Mutating a nanobody against a Halobacteriaceae helix-turn-helix protein

The surface this nanobody covers is a helix, roughly residues 119 to 131, and a neighboring strand, 134 to 140, on a helix-turn-helix domain-containing protein from Halobacteriaceae. It mixes hydrophobic side chains, charges and exposed backbone. Every structure and outcome here is computed, and none comes from a lab measurement.

The target: MRRVVSGVFEATFRVAGDSPYAAATAGTDATITLWCTDHRDLLRVGAGADSLAVDAVRDAVGVAAETTSEGDRLLVTETCLRDTIAGVEAPIADAGCVVVPPITYAGGARVVHVLALDAGDLADAYRALGERFDVDVLEKRERAPSLASRSPVPPDVSLTPRQRAVFTAAYDGGYYEQPRRTTVAEIADGIGIDRRTAGEHLRKAEAKLVDAAVAAGFA

The starting nanobody: QVQLQESGGGLVQAGGSLRLSCAASGSTFRNDSVGWYRQAPGKEREFVAGITKDGRTNYADSVKGRFTISRDNAKNTVYLQMNSLKPEDTAVYYCAVGFNSRRFSRNFTESLMLYWGQGTQVTVSS

Predicted starting complex, target first:
Amino acid sequence: MRRVVSGVFEATFRVAGDSPYAAATAGTDATITLWCTDHRDLLRVGAGADSLAVDAVRDAVGVAAETTSEGDRLLVTETCLRDTIAGVEAPIADAGCVVVPPITYAGGARVVHVLALDAGDLADAYRALGERFDVDVLEKRERAPSLASRSPVPPDVSLTPRQRAVFTAAYDGGYYEQPRRTTVAEIADGIGIDRRTAGEHLRKAEAKLVDAAVAAGFA
Amino acid sequence: QVQLQESGGGLVQAGGSLRLSCAASGSTFRNDSVGWYRQAPGKEREFVAGITKDGRTNYADSVKGRFTISRDNAKNTVYLQMNSLKPEDTAVYYCAVGFNSRRFSRNFTESLMLYWGQGTQVTVSS
Repeated sequence: MRRVVSGVFEATFRVAGDSPYAAATAGTDATITLWCTDHRDLLRVGAGADSLAVDAVRDAVGVAAETTSEGDRLLVTETCLRDTIAGVEAPIADAGCVVVPPITYAGGARVVHVLALDAGDLADAYRALGERFDVDVLEKRERAPSLASRSPVPPDVSLTPRQRAVFTAAYDGGYYEQPRRTTVAEIADGIGIDRRTAGEHLRKAEAKLVDAAVAAGFA
Repeated sequence: QVQLQESGGGLVQAGGSLRLSCAASGSTFRNDSVGWYRQAPGKEREFVAGITKDGRTNYADSVKGRFTISRDNAKNTVYLQMNSLKPEDTAVYYCAVGFNSRRFSRNFTESLMLYWGQGTQVTVSS
């Protein structure tokens, strides 16, 4: 069925729960980045990965090939994850939306970029995901219908475990809101480190993220 | 399709209390942020109070300390307890359900609201 479209609607969802890849990243600094194909997935298992993340992949879908590049492991799977266990792809597709790869697993959750040509379809995808998962929106945008390929896929940023922990606490606590809803001291207390150390980690994480944004052409 | 029904509005004397309810049908909203908004005649709609899926709340300065928002996910209902009402609280009150944003301050922006109720009139006499 074809529709007359008025724009391109995009959302980035954080989806927690019910994934072996997400579970393998929980409480660690491991990341898994997934590009889905017809028959196999390409995975990058990032810095800080341990055997649990690679074992989770092997147990879920099998590993057909593996190599290591600059500390990251690249895996080609035997089967696609969406064919074996609860994925986000089917509910999103059933709602009339498209998943824009890659899917990133970190901190016990997955980040999924979704594209729709109808705002109602995007709402439907959110509803469907929420029936099975704990879902938050990270970004929502409407664009004029032109080049959907301009949808931002966040650049890959290699934060250390401590940088990621402090930055995540800052973000969740409202440090980047106007007005701010937390302080570096409160973030430090919540994590159990001293304020100066939390501040240093936060500044380093920010610098890495800004560098990545400039490299992606945002500046 | 989600439908929202507000109830509990009416006429009340200044200093009085009302409790508004917003019930959803057609889907649950346990994964959603819910906000209350109001619109007085001749004015733009304004934010009153909001509650995230995990129970974090925000209030407009004009109602802080007087209004309390709560949610009962089992009943698919959100409540707005309004105490110490003033004539300037007179408005049509709307509930809205929307995306739950990980960025707390975004949760109650109108751009994230997906469904709106029909509204209930609250009139506070002096």

Residues are numbered sequentially along each chain, without an antibody scheme. Mutations are always in the binder, and each variant is built on and compared with the baseline, the best design so far.

S105W replaces a CDR3 serine that hydrogen-bonds to target E177. With this mutation, the binder is predicted to bind worse. No reliable pose emerges, so it is unclear whether the lost bond or the added bulk matters.

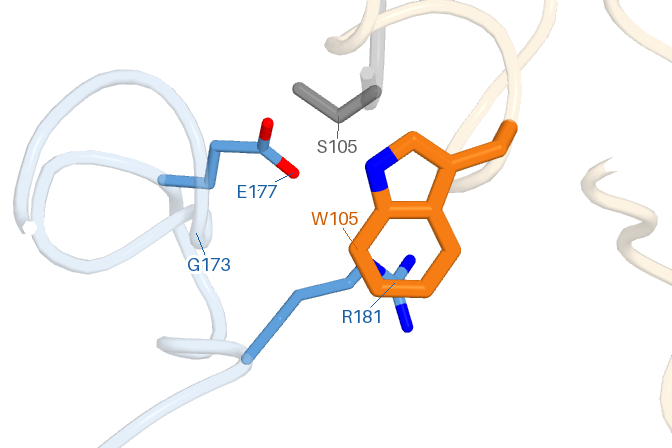
S105W near target E177 and R181, with the old side chain gray, the new one orange and target residues blue. Here and below, any dashes link polar atoms that lie close in one sampled model; the text follows the consensus of the predictions, so the two can differ.

F99L and S105R change that serine along with a CDR3 phenylalanine nestled against target F13, Y126, V137 and K140. Predicted binding deteriorates, and the binder cannot be placed with confidence. Leucine may fill the ring's space poorly, though either mutation could be responsible.

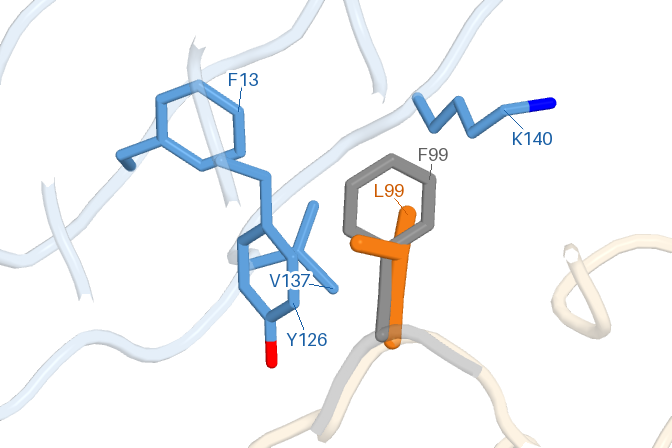
F99L among target F13, Y126, V137 and K140.

V97Q and L112E alter CDR3 residues that graze target R127 and rest on target K140, respectively. The pair is a predicted loss for binding, with no dependable pose. Glutamate may be a poor partner for the lysine's hydrocarbon stem, but V97Q could equally be the cause.

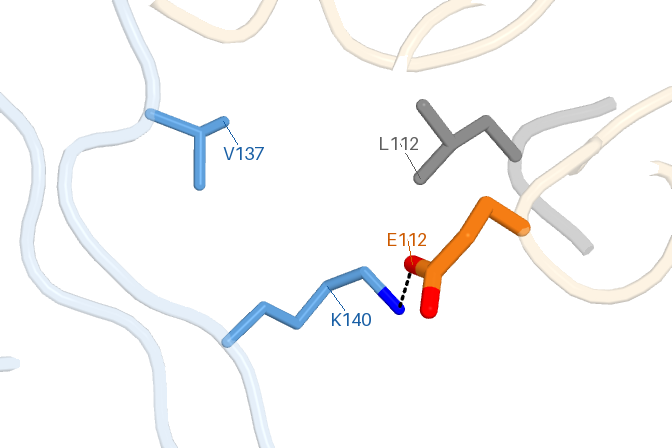
L112E beside target V137 and K140.

G98N and S101M enlarge two CDR3 residues that only brush target Y126 and V137. Relative to the baseline, they weaken the modelled association and leave the pose uncertain. The loop may need small residues here to hold its shape.

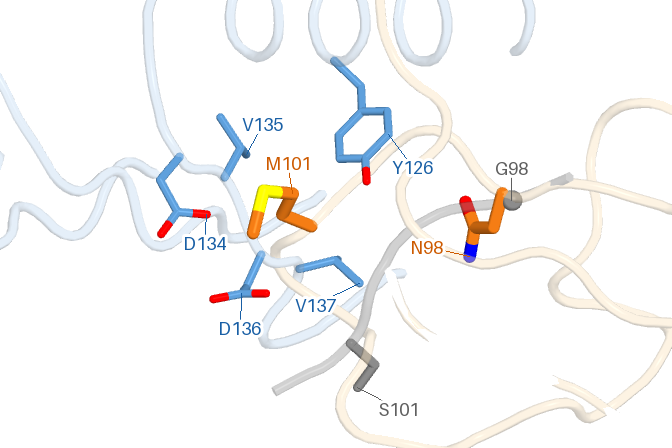
G98N and S101M near target Y126 and V135 to V137.

N31S shortens a CDR1 asparagine that lies on target G130 and hydrogen-bonds to Y126 and the V135 backbone. Predicted recognition is poorer, and no convincing pose forms. Serine is probably too short to bridge helix and strand. The starting design remains the baseline.

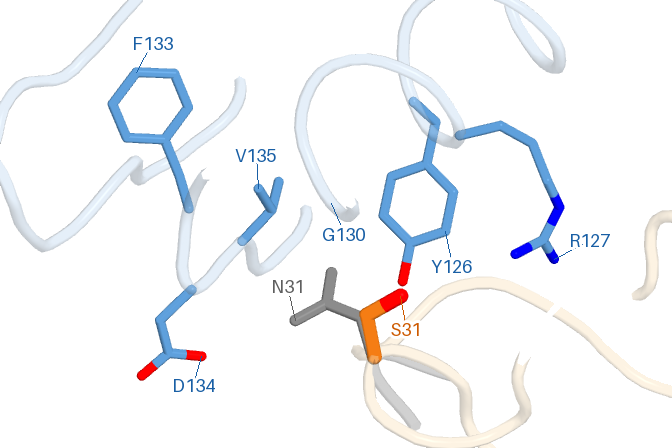
N31S near target Y126, G130 and V135.

F99Y adds a hydroxyl to the ring lying against target F13, Y126, V137 and K140, while T109D changes a CDR3 residue with no lasting target contact. Together they should make binding tighter, according to the prediction. Y99 keeps its packing and hydrogen-bonds to the target's A123 backbone, and binder S27 gains a bond to target R127. Anchoring by the hydroxyl is a plausible reason, though D109, still out of contact, could contribute. Both mutations enter the baseline.

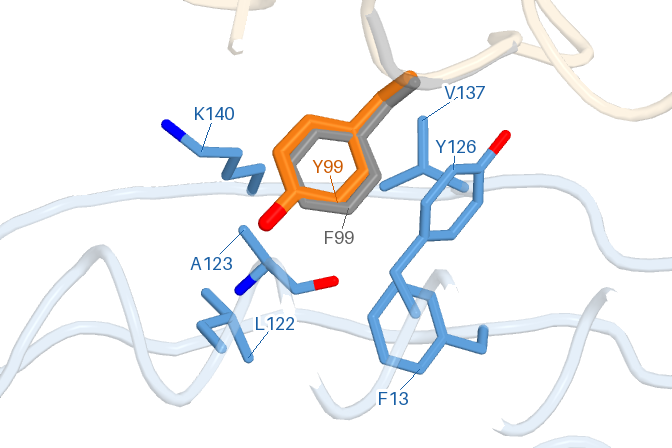
F99Y among target F13, A123, Y126, V137 and K140.

T52S trims a CDR2 residue that makes no stable contact with the target. The binder is predicted to bind about equally well. Serine makes none either, so the methyl group seems dispensable. The baseline keeps T52.

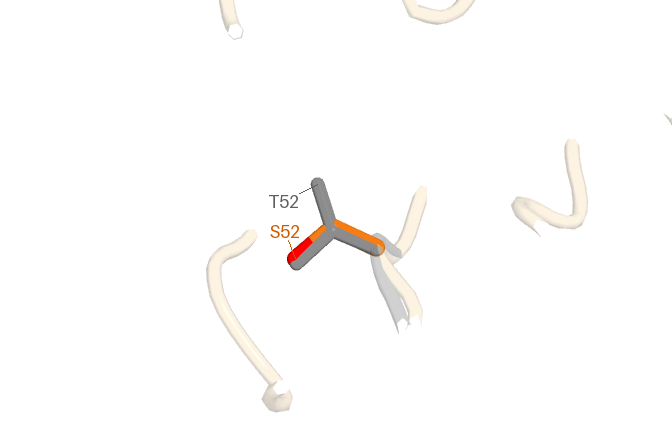
T52S, with no target residue close enough to draw.

R30F and D32T both fall in CDR1, where R30 skims target G130 and E131, and D32 hydrogen-bonds to Y126 and forms a salt bridge with R127. Predicted binding deteriorates sharply, leaving no trustworthy pose. Threonine cannot supply the negative charge that pairs with R127, a likely cost, although R30F may share the blame.

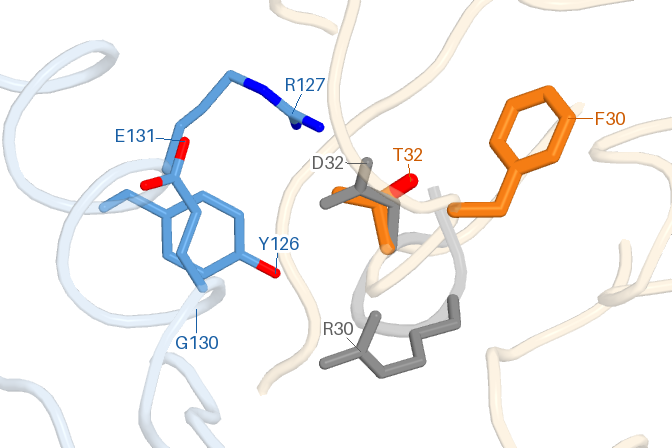
R30F and D32T near target Y126, R127, G130 and E131.

S33A removes a hydroxyl from a CDR1 residue without a consistent target contact. It is roughly binding-neutral in the model. Alanine also stays clear of the target, which probably explains the result, and the baseline is unchanged.

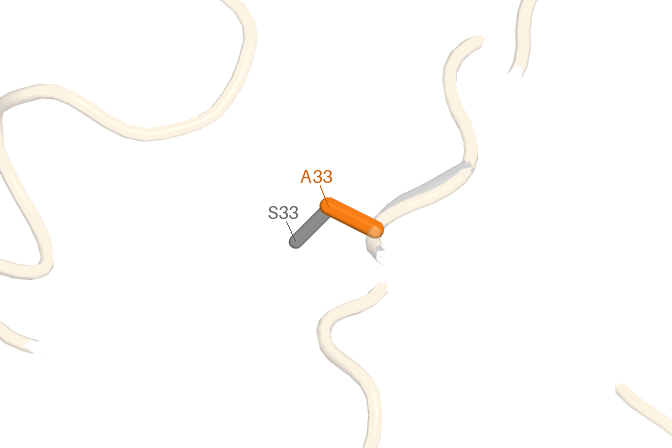
S33A, with no target residue near enough to show.

L114Y replaces a CDR3 leucine that, in this baseline, packs against target A123 alone. It strengthens the predicted association. The tyrosine spreads across A123, Y126 and R127, and binder Y99 now packs on A123 too, although binder D32 loses its bond to Y126. A broad ring probably covers this helix face better. L114Y joins the baseline.

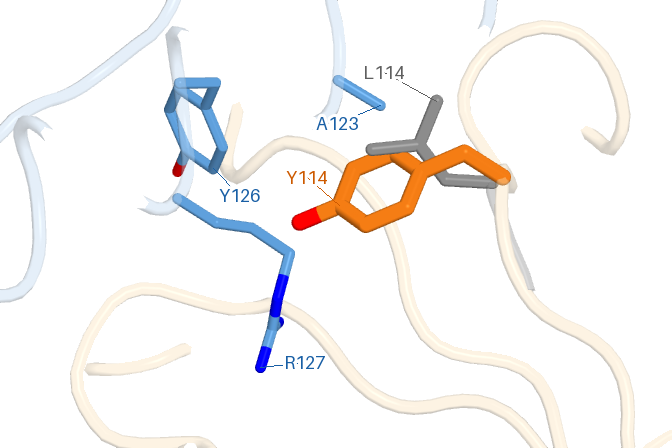
L114Y against target A123, Y126 and R127.

N31H and Y99Q change the asparagine bonded to the target backbone at G130, F133 and V135, and the tyrosine wedged between helix and strand. Predicted recognition is far poorer, with no settled pose. Histidine may not reproduce the bonding geometry and glutamine lacks a ring, but their effects cannot be separated.

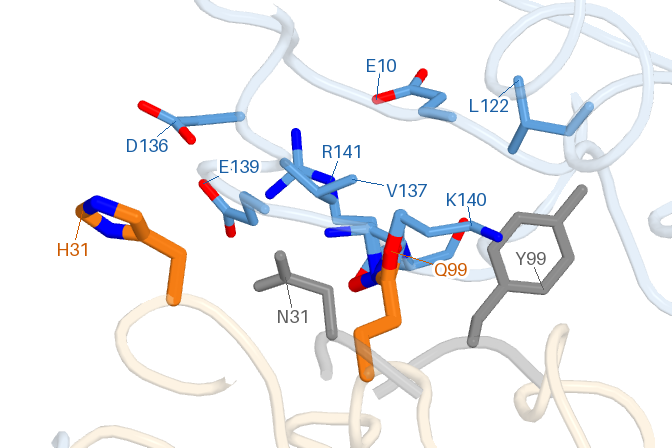
N31H and Y99Q, with target residues including L122, V137 and K140.

Y99N shrinks that same wedged tyrosine, and Y114F takes the hydroxyl off the ring covering target A123, Y126 and R127. The pair is expected to make binding much weaker. The pose shifts: N99 hardly reaches Y126 and V137, while F114 moves into the vacated site against F13, L122, V137 and K140. Some hydrogen bonds appear, but binder S27 and N31 lose contacts with the helix. The site seems to favor a ring, and borrowing one apparently pulls CDR1 out of place.

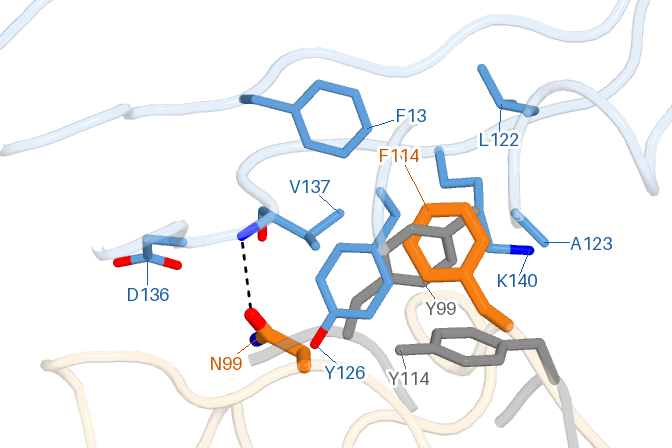
Y99N and Y114F near target F13, L122, A123, Y126 and V137.

L112W enlarges the leucine resting on target K140, and Y114Q replaces the ring on the helix. The binder is predicted to bind worse. W112 reaches V137 as well as K140, and Q114 keeps A123 and hydrogen-bonds to R127. However, position 114 no longer covers Y126, binder S27 and T28 lose their bonds to R127, and Y99 leaves target F13. Either substitution may disturb the surrounding fit.

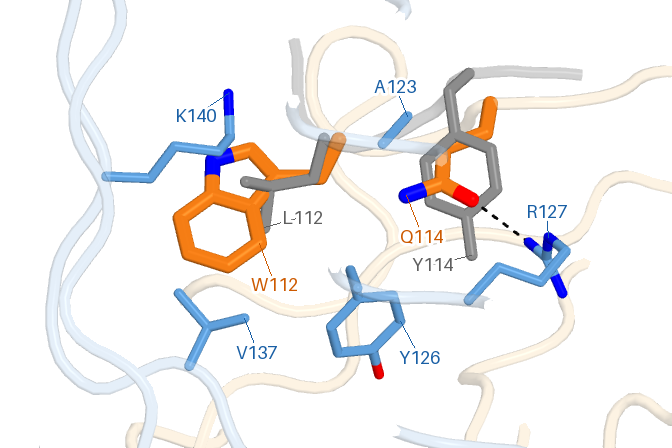
L112W and Y114Q near target A123, Y126, R127, V137 and K140.

R103L and S105W replace a CDR3 arginine lying on target Y171 and E177, and the serine bonded to E177. Predicted binding persists about unchanged, and the baseline stays. Neither new residue holds a target contact, and binder R102 comes off target L138. S105W alone hurt the starting design, so its effect seems to depend on context, and the E177 contacts look expendable here.

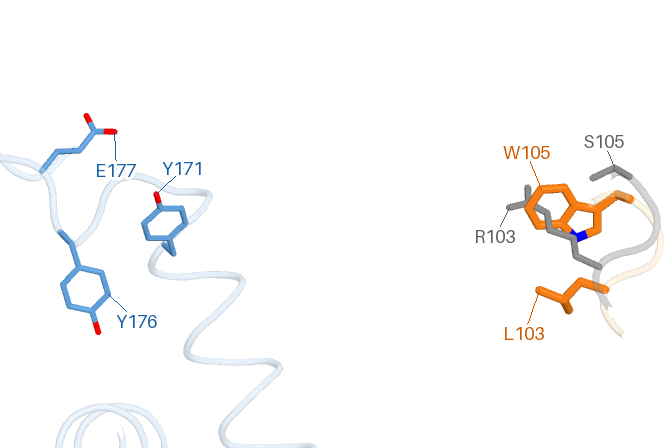
R103L and S105W near target Y171, Y176 and E177.

S33A returns, away from the target, alongside R103P, which again removes the arginine on target Y171 and E177. The pair is a predicted gain for binding and becomes the baseline. A33 makes no steady contact, P103 only grazes target V137 and L138, and binder S105 loses its bond to E177, so contacts do not explain the gain. Since S33A was neutral on an earlier baseline, proline is the likelier cause, perhaps by stiffening the loop beside binder R102.

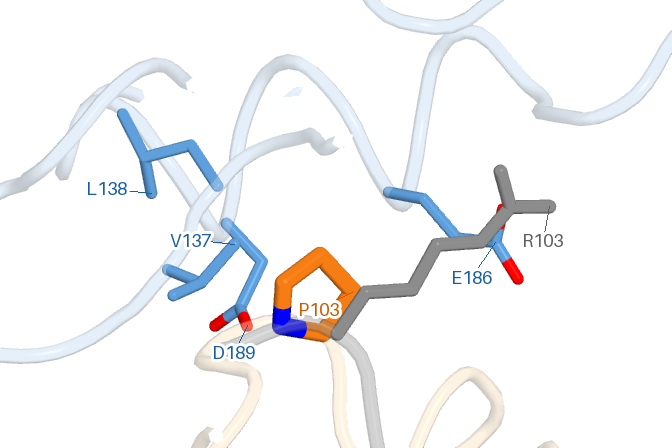
R103P near target V137 and L138.

The best design carries S33A, F99Y, R103P, T109D and L114Y. It is predicted to bind far better than the start, with moderate confidence in the modelled interface.

Its sequence: QVQLQESGGGLVQAGGSLRLSCAASGSTFRNDAVGWYRQAPGKEREFVAGITKDGRTNYADSVKGRFTISRDNAKNTVYLQMNSLKPEDTAVYYCAVGYNSRPFSRNFDESLMYYWGQGTQVTVSS

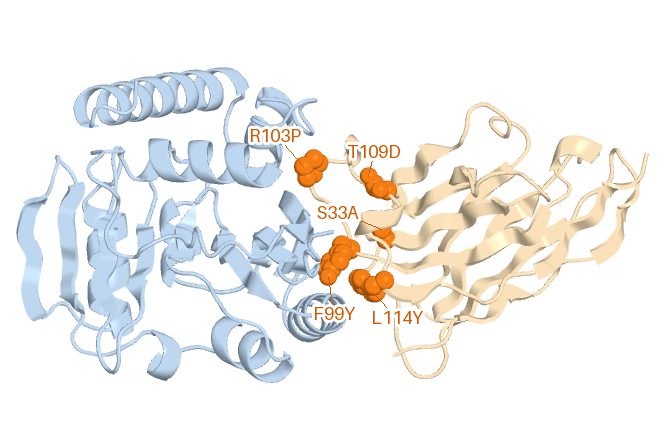
The final complex, with the target pale blue, the binder pale orange and the mutated side chains as orange spheres.

The predictions favor two aromatic side chains on CDR3: a tyrosine at 99, filling the site between target F13, Y126 and V137 and bonding to the A123 backbone, and another at 114, covering the helix. In CDR1, they favor an asparagine at 31 to link helix and strand, and an aspartate at 32 facing target R127. Binder K53, N100 and R102 hold the target strand through salt bridges and hydrogen bonds, though none was varied.

Leucine at 112, small residues at 98 and 101, and proline at 103 are the best-supported choices around this core, while reaching target E177 appears optional. The changes to avoid, mostly judged from paired mutations, are removing either ring, replacing N31 and giving up the charge at 32.